Scientist: Our target is the N-terminal domain-containing protein of the GreA/GreB transcription elongation factor family, and our binder is a nanobody.

Target sequence: MTTILTVEGVKKIKEELEYVISSKLLEVEQRLELIRKHGGDIKDATEERDFYKGRIPYLENMLATAKIVGRE

Starting nanobody: QVQLVESGGGLVQTGDSLRLSCAASGRTSNIYVLGWFRQAPGKERELVAAIRRDTGSAYYADFAKGRFTISRDNAKNMLYLRMSSLKPEDTAVYYCAALERTYIGGDPQYKLYWGQGTQVTVSS

Structure prediction before any mutation:
């Protein structure tokens, strides 16, 4: 499915993608590692990680199928 | 399967700069993200900065913005953190991290690798 975006829309999706990958996914994987090693309730962290795992391909697909509108 | 070795830590004074390096070896082809975390005594390990291996796009924690620069050299399998305007609050063990991504039936699998850490101490 083609995603219709402006130049600013593309920029915002790229910014969200980097935030999710480099801040949220990396941090939640670190947190899951600690819980597995030392114990604790893993449910919330697992759900959070699963959300990011789904979010990343969604955003990547939006960028890959984007049709940029506005000028060109 | 990924080994990470940090270097470049040390004792410096407030206002100094310091460059940390991390050498990655082993099966590095599936590294997705490289990053730096830090851990001060009695505190939880926290993200400092991360960089996408393929694009070079970087993310910084708020305390690092404007003072720290993350970079990588894919040909040499090196990750760097240039820290400037250092403060006593930056005193910590700094860890290199690599997030590996592989696929099982189209489903991404992640594994996190760590170095042993390098001490950075900033005196007033």
């Amino acid at each position: 499915m083609t995603t219709i975006l402006t130049v600013e829309g593309v920029k915002k999706i790229k910014e969200e993608l980097e935030y999710v990958i480099s801040s949220k996914l990396l941090e939640v994987e670190q947190r899951l590692e600690l819980i597995r090693k030392h114990g604790g309730d893993i449910k919330d962290a697992t759900e959070e990680r699963d959300f990011y795992k789904g979010r990343i391909p969604y955003l990547e697909n939006m960028l890959a199928t984007a049709k940029i509108v506005g000028r060109e | 399967q990924v080994q990470l070795v940090e270097s470049g830590g040390g004792l410096v004074q407030t206002g100094d700069s310091l460059r940390l390096s991390c050498a990655a070896s082993g099966r590095t082809s599936n590294i997705y993200v490289l990053g730096w975390f830090r851990q001060a005594p009695g505190k939880e390990r926290e993200l400092v900065a991360a960089i996408r291996r393929d694009t070079g796009s970087a993310y910084y924690a708020d305390f690092a913005k404007g003072r720290f620069t993350i970079s990588r050299d894919n040909a040499k399998n090196m990750l760097y953190l240039r820290m400037s305007s250092l403060k006593p609050e930056d005193t910590a063990v700094y860890y290199c991290a690599a997030l590996e991504r592989t696929y099982i039936g189209g489903d991404p699998q992640y594994k996190l690798y760590w170095g042993q850490g390098t001490q950075v101490t900033v005196s007033s």

Where is the site?

Colleague: On a helical surface spanning target E18 to L34, plus K53, I56 and E60. Numbering runs sequentially along each chain, without an antibody scheme, and replacements always refer to the binder. All structures and binding effects here are computed, not measured.

Scientist: How would you classify the first trial, V33A in CDR1?

Colleague: Affinity-reducing, by prediction. Valine grazes target I21, S22 and L26, while alanine reaches only I21. Some contacts appear elsewhere, but binder L99 and Y110 both lose target E29. The starting nanobody remains the working design.

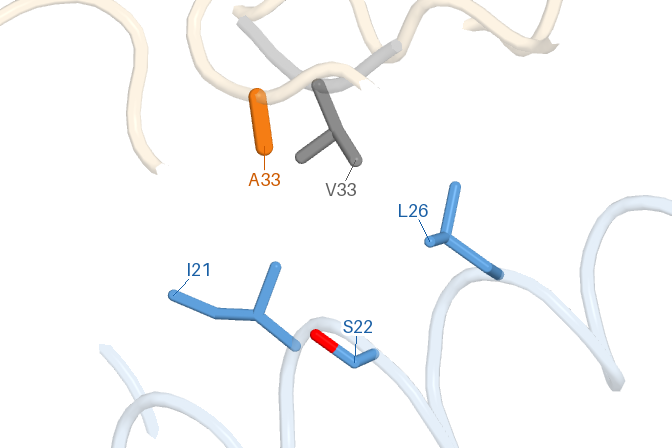
V33A beside target I21, S22 and L26, with the old side chain gray, the new one orange and target residues blue. Only one of the repeated predictions is pictured each time, with dashes for its possible hydrogen bonds; the text follows the consensus of the predictions, so the two can differ.

Scientist: Does S57H/Y110L/L112W improve or worsen binding?

Colleague: It is predicted to worsen it greatly. Originally, CDR2's S57 meets target E18, while in CDR3, Y110 lies against target L25, E29 and K53, and L112 against target Q30. The variant has no reliable placement, so I cannot blame one replacement.

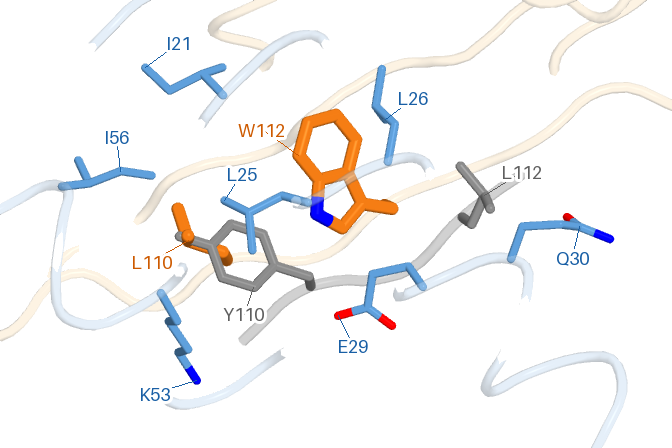
Y110L/L112W near target L25, E29, Q30 and K53.

Scientist: Is Y59N, in CDR2, an improvement on the working design?

Colleague: Yes, a predicted improvement, and it is carried forward. Tyrosine covers target Y19, S22 and S23. Asparagine keeps only S22, but binder S57 gains a hydrogen bond to target E18. Perhaps the smaller side chain lets the loop settle better.

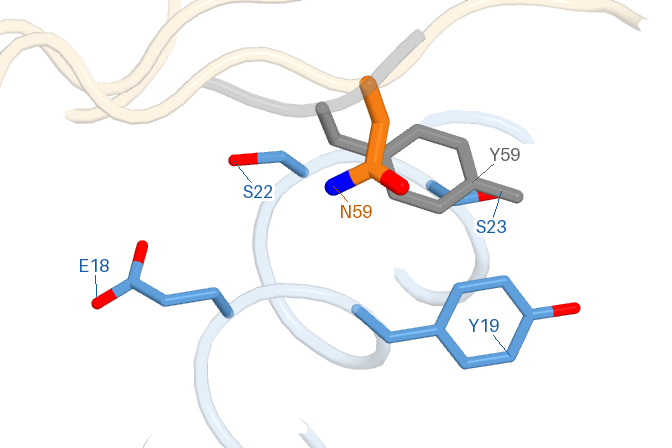
Y59N with target E18, Y19, S22 and S23.

Scientist: Does L112G make this a weaker binder?

Colleague: Yes, much weaker in the prediction. Leucine now rests against target E29 and Q30, which glycine, lacking a side chain, only brushes. Binder A97 gains target L26, but framework F37 and L47 lose target Q30 and E27, respectively, and binder S57 loses its hydrogen bond.

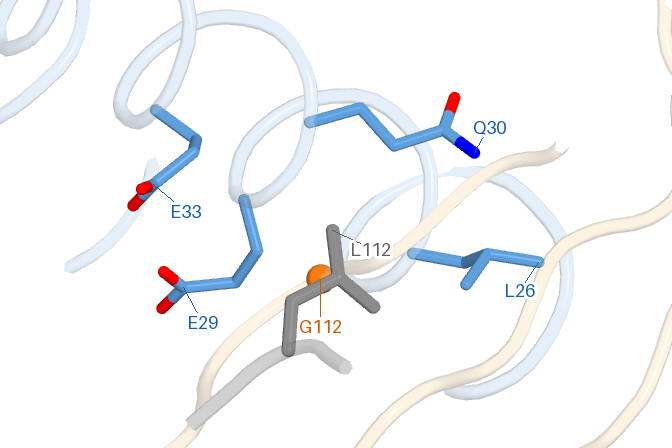
L112G with target L26, E29, Q30 and E33.

Scientist: Is A50D/L112A worse than the working design?

Colleague: Yes, it is predicted to be far worse, with no dependable bound structure. CDR2's A50 sits against target S22, where a charge may be hard to accommodate, but the shortening of binder L112 could also contribute.

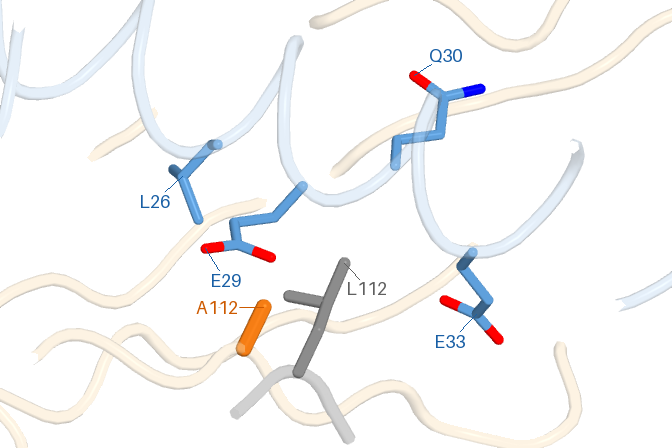
L112A near target E29, Q30 and E33.

Scientist: Is binding enhanced by R101W/P108L in CDR3?

Colleague: No, predicted binding is sharply diminished. Binder R101 has no steady contact, whereas P108 touches target K53 and hydrogen-bonds to it through the backbone. Proline's rigidity may support that bond, but the variant's position is too uncertain to tell.

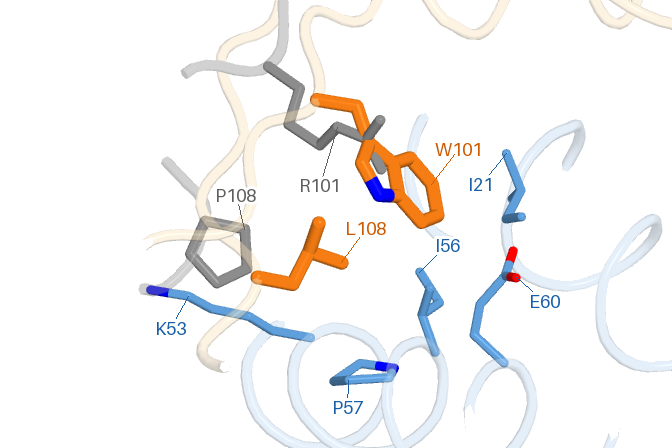
R101W/P108L near target K53, I56, P57 and E60.

Scientist: How would you classify Y32L/Y110W/L112I?

Colleague: Strongly affinity-reducing, as computed. This reshapes CDR1's contact with target I21 and CDR3's contacts with target L25, E29, Q30 and K53. The new side chains are all hydrophobic, yet no convincing complex emerges, so shape may matter more than greasiness.

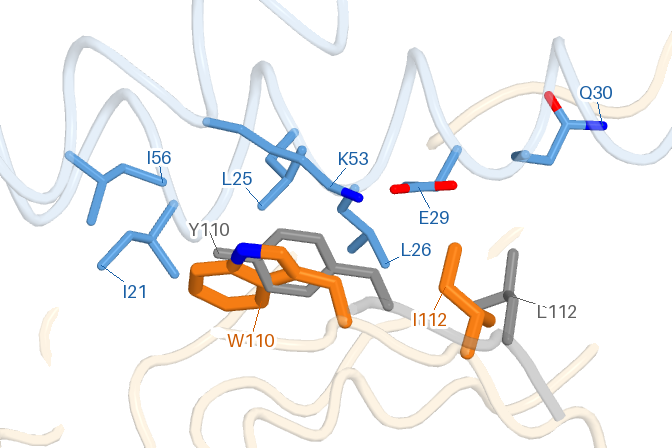
Y110W/L112I near target L25, E29, Q30 and K53.

Scientist: Does R52M, in CDR2, help or hurt?

Colleague: It hurts predicted binding badly. Arginine forms a salt bridge with target E18 and also leans on I21, while uncharged methionine retains only I21. Binder D107 loses its salt bridge to target K53 too. A new one between binder R101 and target E60 apparently cannot compensate.

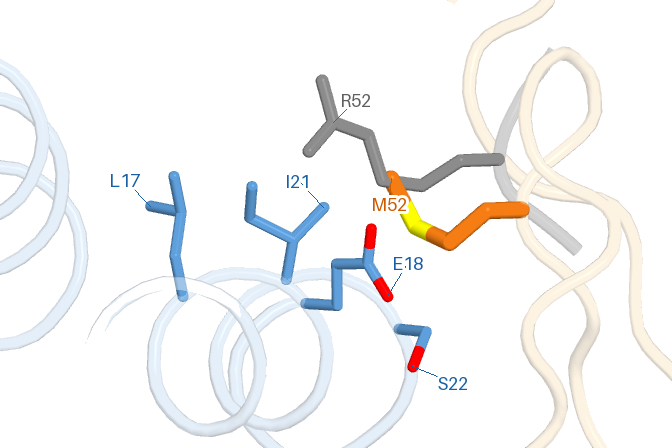
R52M with target E18, I21 and S22.

Scientist: Would R52V/Y110R be an improvement?

Colleague: No, a large predicted step backward, with no trustworthy pose. Valine cannot form the salt bridge to target E18, and arginine replaces an aromatic ring with a positive charge near target K53. Either could be costly.

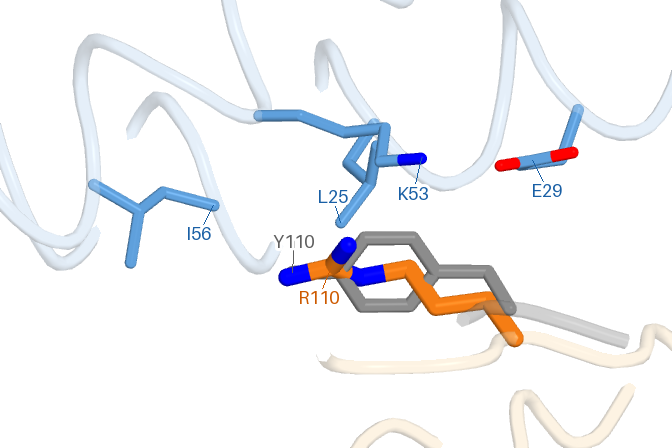
Y110R near target L25, E29 and K53.

Scientist: Does R52Y/S57N weaken binding?

Colleague: Yes, the prediction is much weaker. Both original residues engage target E18, arginine by salt bridge and serine by hydrogen bond. The variant finds no clear placement, so the new contacts are unknown.

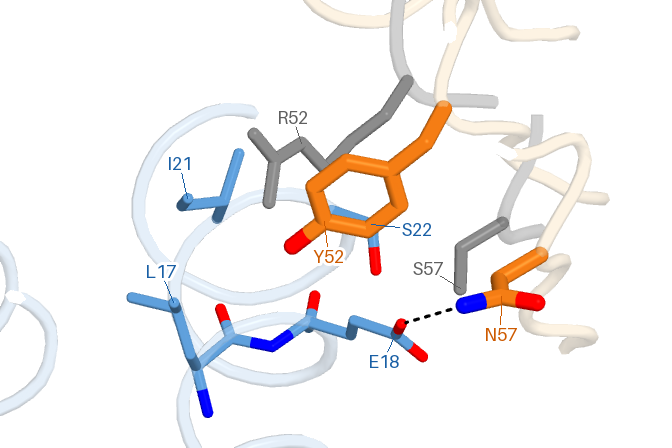
R52Y/S57N near target E18, I21 and S22.

Scientist: Is R53K/S57N, both in CDR2, worse than the working design?

Colleague: No, it is predicted to be better, and both join Y59N in the working design. Binder position 53 has no steady contact before or after. Asparagine keeps serine's hydrogen bond to target E18, and binder N59 loosens from target S22. These contacts don't explain the gain, and neither replacement can take sole credit.

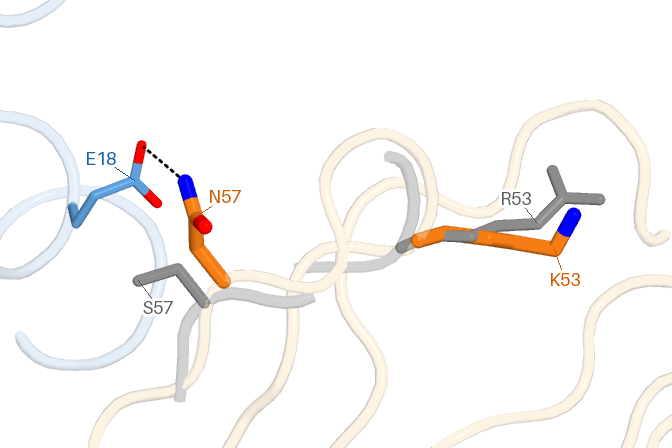
R53K/S57N with target E18.

Scientist: Does D107G/Y110V/L112F enhance binding?

Colleague: No, it is greatly diminished in the prediction. Glycine removes the charge that pairs with target K53, valine offers target L25 less surface than tyrosine, and phenylalanine adds bulk near target Q30. Without a credible complex, these remain possible causes.

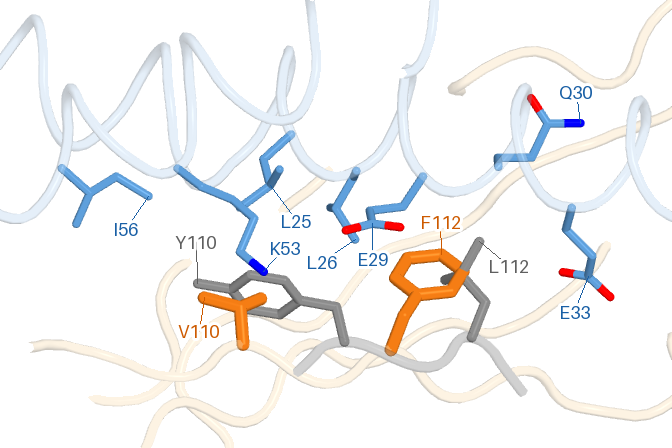
Y110V/L112F near target L25, E29, Q30 and K53.

Scientist: Where does Y32F/R52W fall?

Colleague: It is computed to be strongly affinity-reducing. Both original residues touch target I21. Phenylalanine merely drops a hydroxyl, while tryptophan trades the charge facing target E18 for a bulky ring system. The latter seems more disruptive, but no settled pose confirms it.

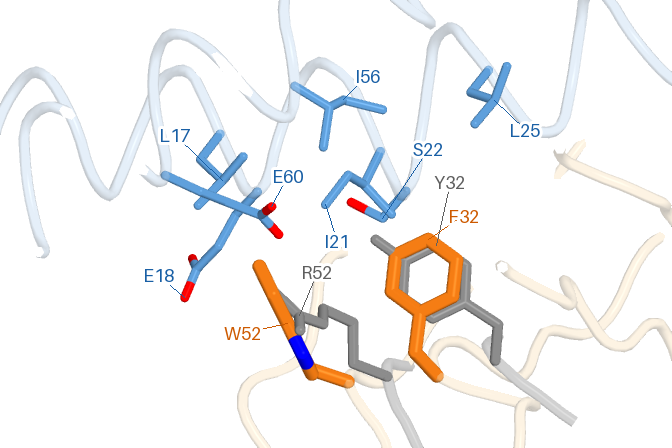
Y32F/R52W near target E18, I21 and E60.

Scientist: With R53K/S57N now in place, does L112G improve or worsen binding?

Colleague: It worsens predicted binding greatly. Contact with target E29 and Q30 fades, binder F37 and L47 lose the same contacts as before, and framework W114 loses its hydrogen bond to target E33. Removing leucine alone seems to loosen the framework's fit.

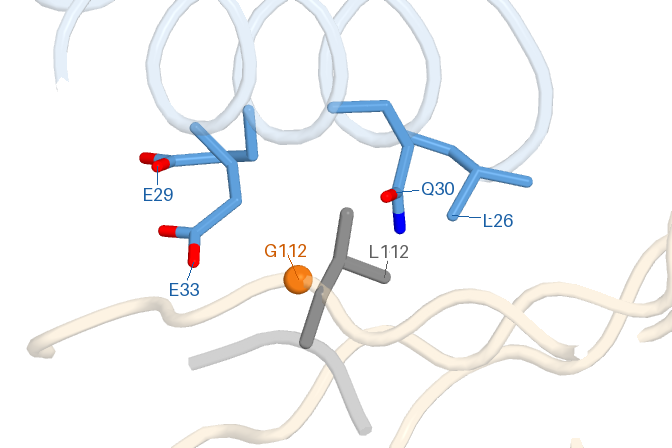
L112G beside target E29, Q30 and E33.

Scientist: Is T55S/N57D/L99I an improvement?

Colleague: No, a major predicted step backward, and the binder cannot be placed with confidence. Binder T55 has no steady contact, but aspartate at 57 could repel target E18. Isoleucine's branching might also disturb CDR3's fit against target L25, L26 and E29.

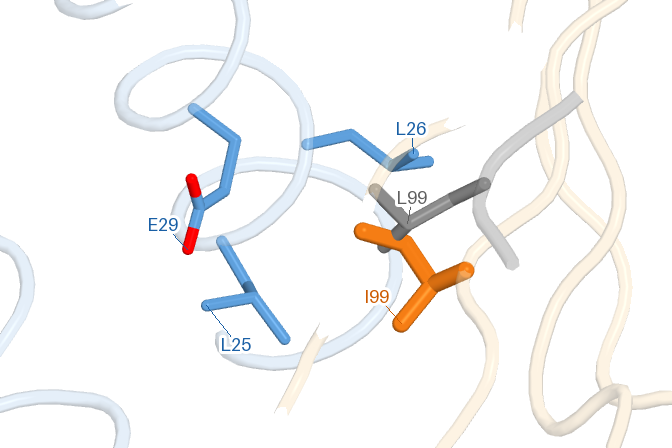
L99I near target L25, L26 and E29.

Scientist: Does R52S/T55S/N57S make a weaker binder?

Colleague: Yes, weaker by prediction. The salt bridge from binder 52 and the hydrogen bond from 57 to target E18 both go. New hydrogen bonds link binder S55 to target E18, binder Y32 to target E60, and binder N59 to target S23, but they apparently fall short.

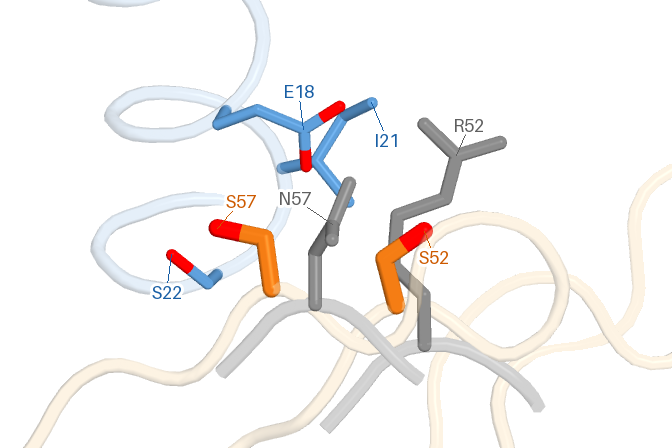
R52S/N57S with target E18, I21 and S22.

Scientist: Is A50S/P108E/Y110W worse than the working design?

Colleague: Yes, far worse as modelled. It adds a hydroxyl near target S22 and alters the proline and tyrosine that meet target K53. Glutamate might seem a natural partner for that lysine, but no reliable arrangement emerges.

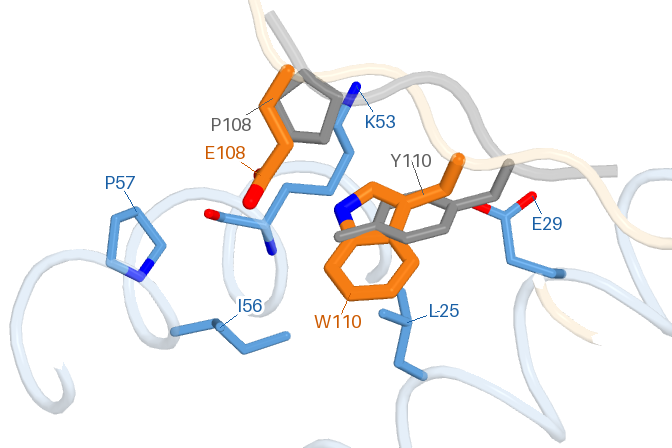
P108E/Y110W near target L25, E29 and K53.

Scientist: Is binding enhanced by N30S/N57S/N59Y?

Colleague: No, it is predicted to be diminished. CDR1's position 30 makes no steady contact either way. Tyrosine regains target Y19, S22 and S23, which asparagine only skims, while serine at 57 lacks the hydrogen bond to target E18. As with Y59N, broader contact need not be better.

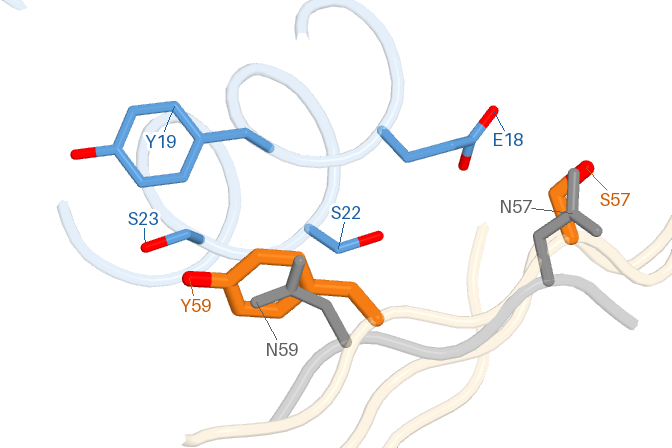
N57S/N59Y with target E18, Y19, S22 and S23.

Scientist: How would you classify A50G/R52M/L112G?

Colleague: Affinity-enhancing, by prediction, so it becomes the working design. Methionine lies along target E18 and I21 without a salt bridge, and both glycines touch the target only lightly. Binder V33 gains target S22, F37 gains target E27, and framework R45 gains target L34, although binder L47 loses target E27 and W114 its hydrogen bond to target E33.

R52M and L112G each fare badly alone. Perhaps trimming positions 50 and 112 together lets the helix seat differently, but A50G is never tried by itself.

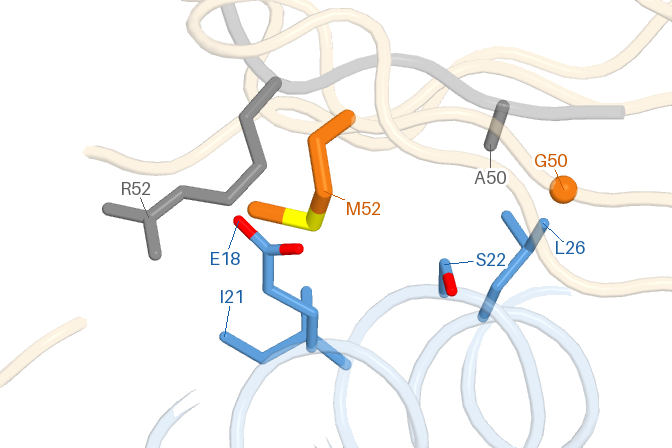
A50G/R52M with target E18, I21, S22 and L26.

Scientist: Which design is best overall?

Colleague: That one, which carries A50G/R52M/R53K/S57N/Y59N/L112G. It is predicted to bind far better than the start, with a confidently modelled interface.

Its sequence: QVQLVESGGGLVQTGDSLRLSCAASGRTSNIYVLGWFRQAPGKERELVAGIMKDTGNANYADFAKGRFTISRDNAKNMLYLRMSSLKPEDTAVYYCAALERTYIGGDPQYKGYWGQGTQVTVSS

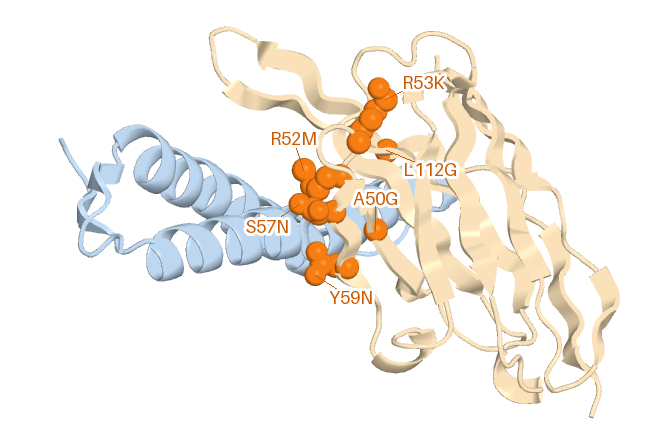
The whole final complex, with the target pale blue, the binder pale orange and side chains that differ from the start as orange spheres.

Scientist: So what does this target want from a binder?

Colleague: The predictions favor hydrophobic cover along its helix: binder Y32 and M52 on target I21, binder V33, F37 and L99 around target L26, and binder L99 and Y110 on target L25 and E29. The framework contributes too, with binder L47 against target S23, and R45 and W114 against target L34.

They also favor well-placed polar partners. Binder T55 and N57 hydrogen-bond to target E18, and the small N59 to target S22. The backbone of binder P108 bonds to target K53, binder K111 pairs with target E33, and binder Y113 and W114 hydrogen-bond to target Q30.

The predictions discourage shrinking binder V33, or introducing R52M or L112G alone, since those two are favored only together with A50G. Every variant replacing binder L99, P108 or Y110, or putting an aromatic at 52 or 112, fares much worse, though always alongside other replacements. Keep that CDR3 core, and judge changes at 50, 52 and 112 as a set.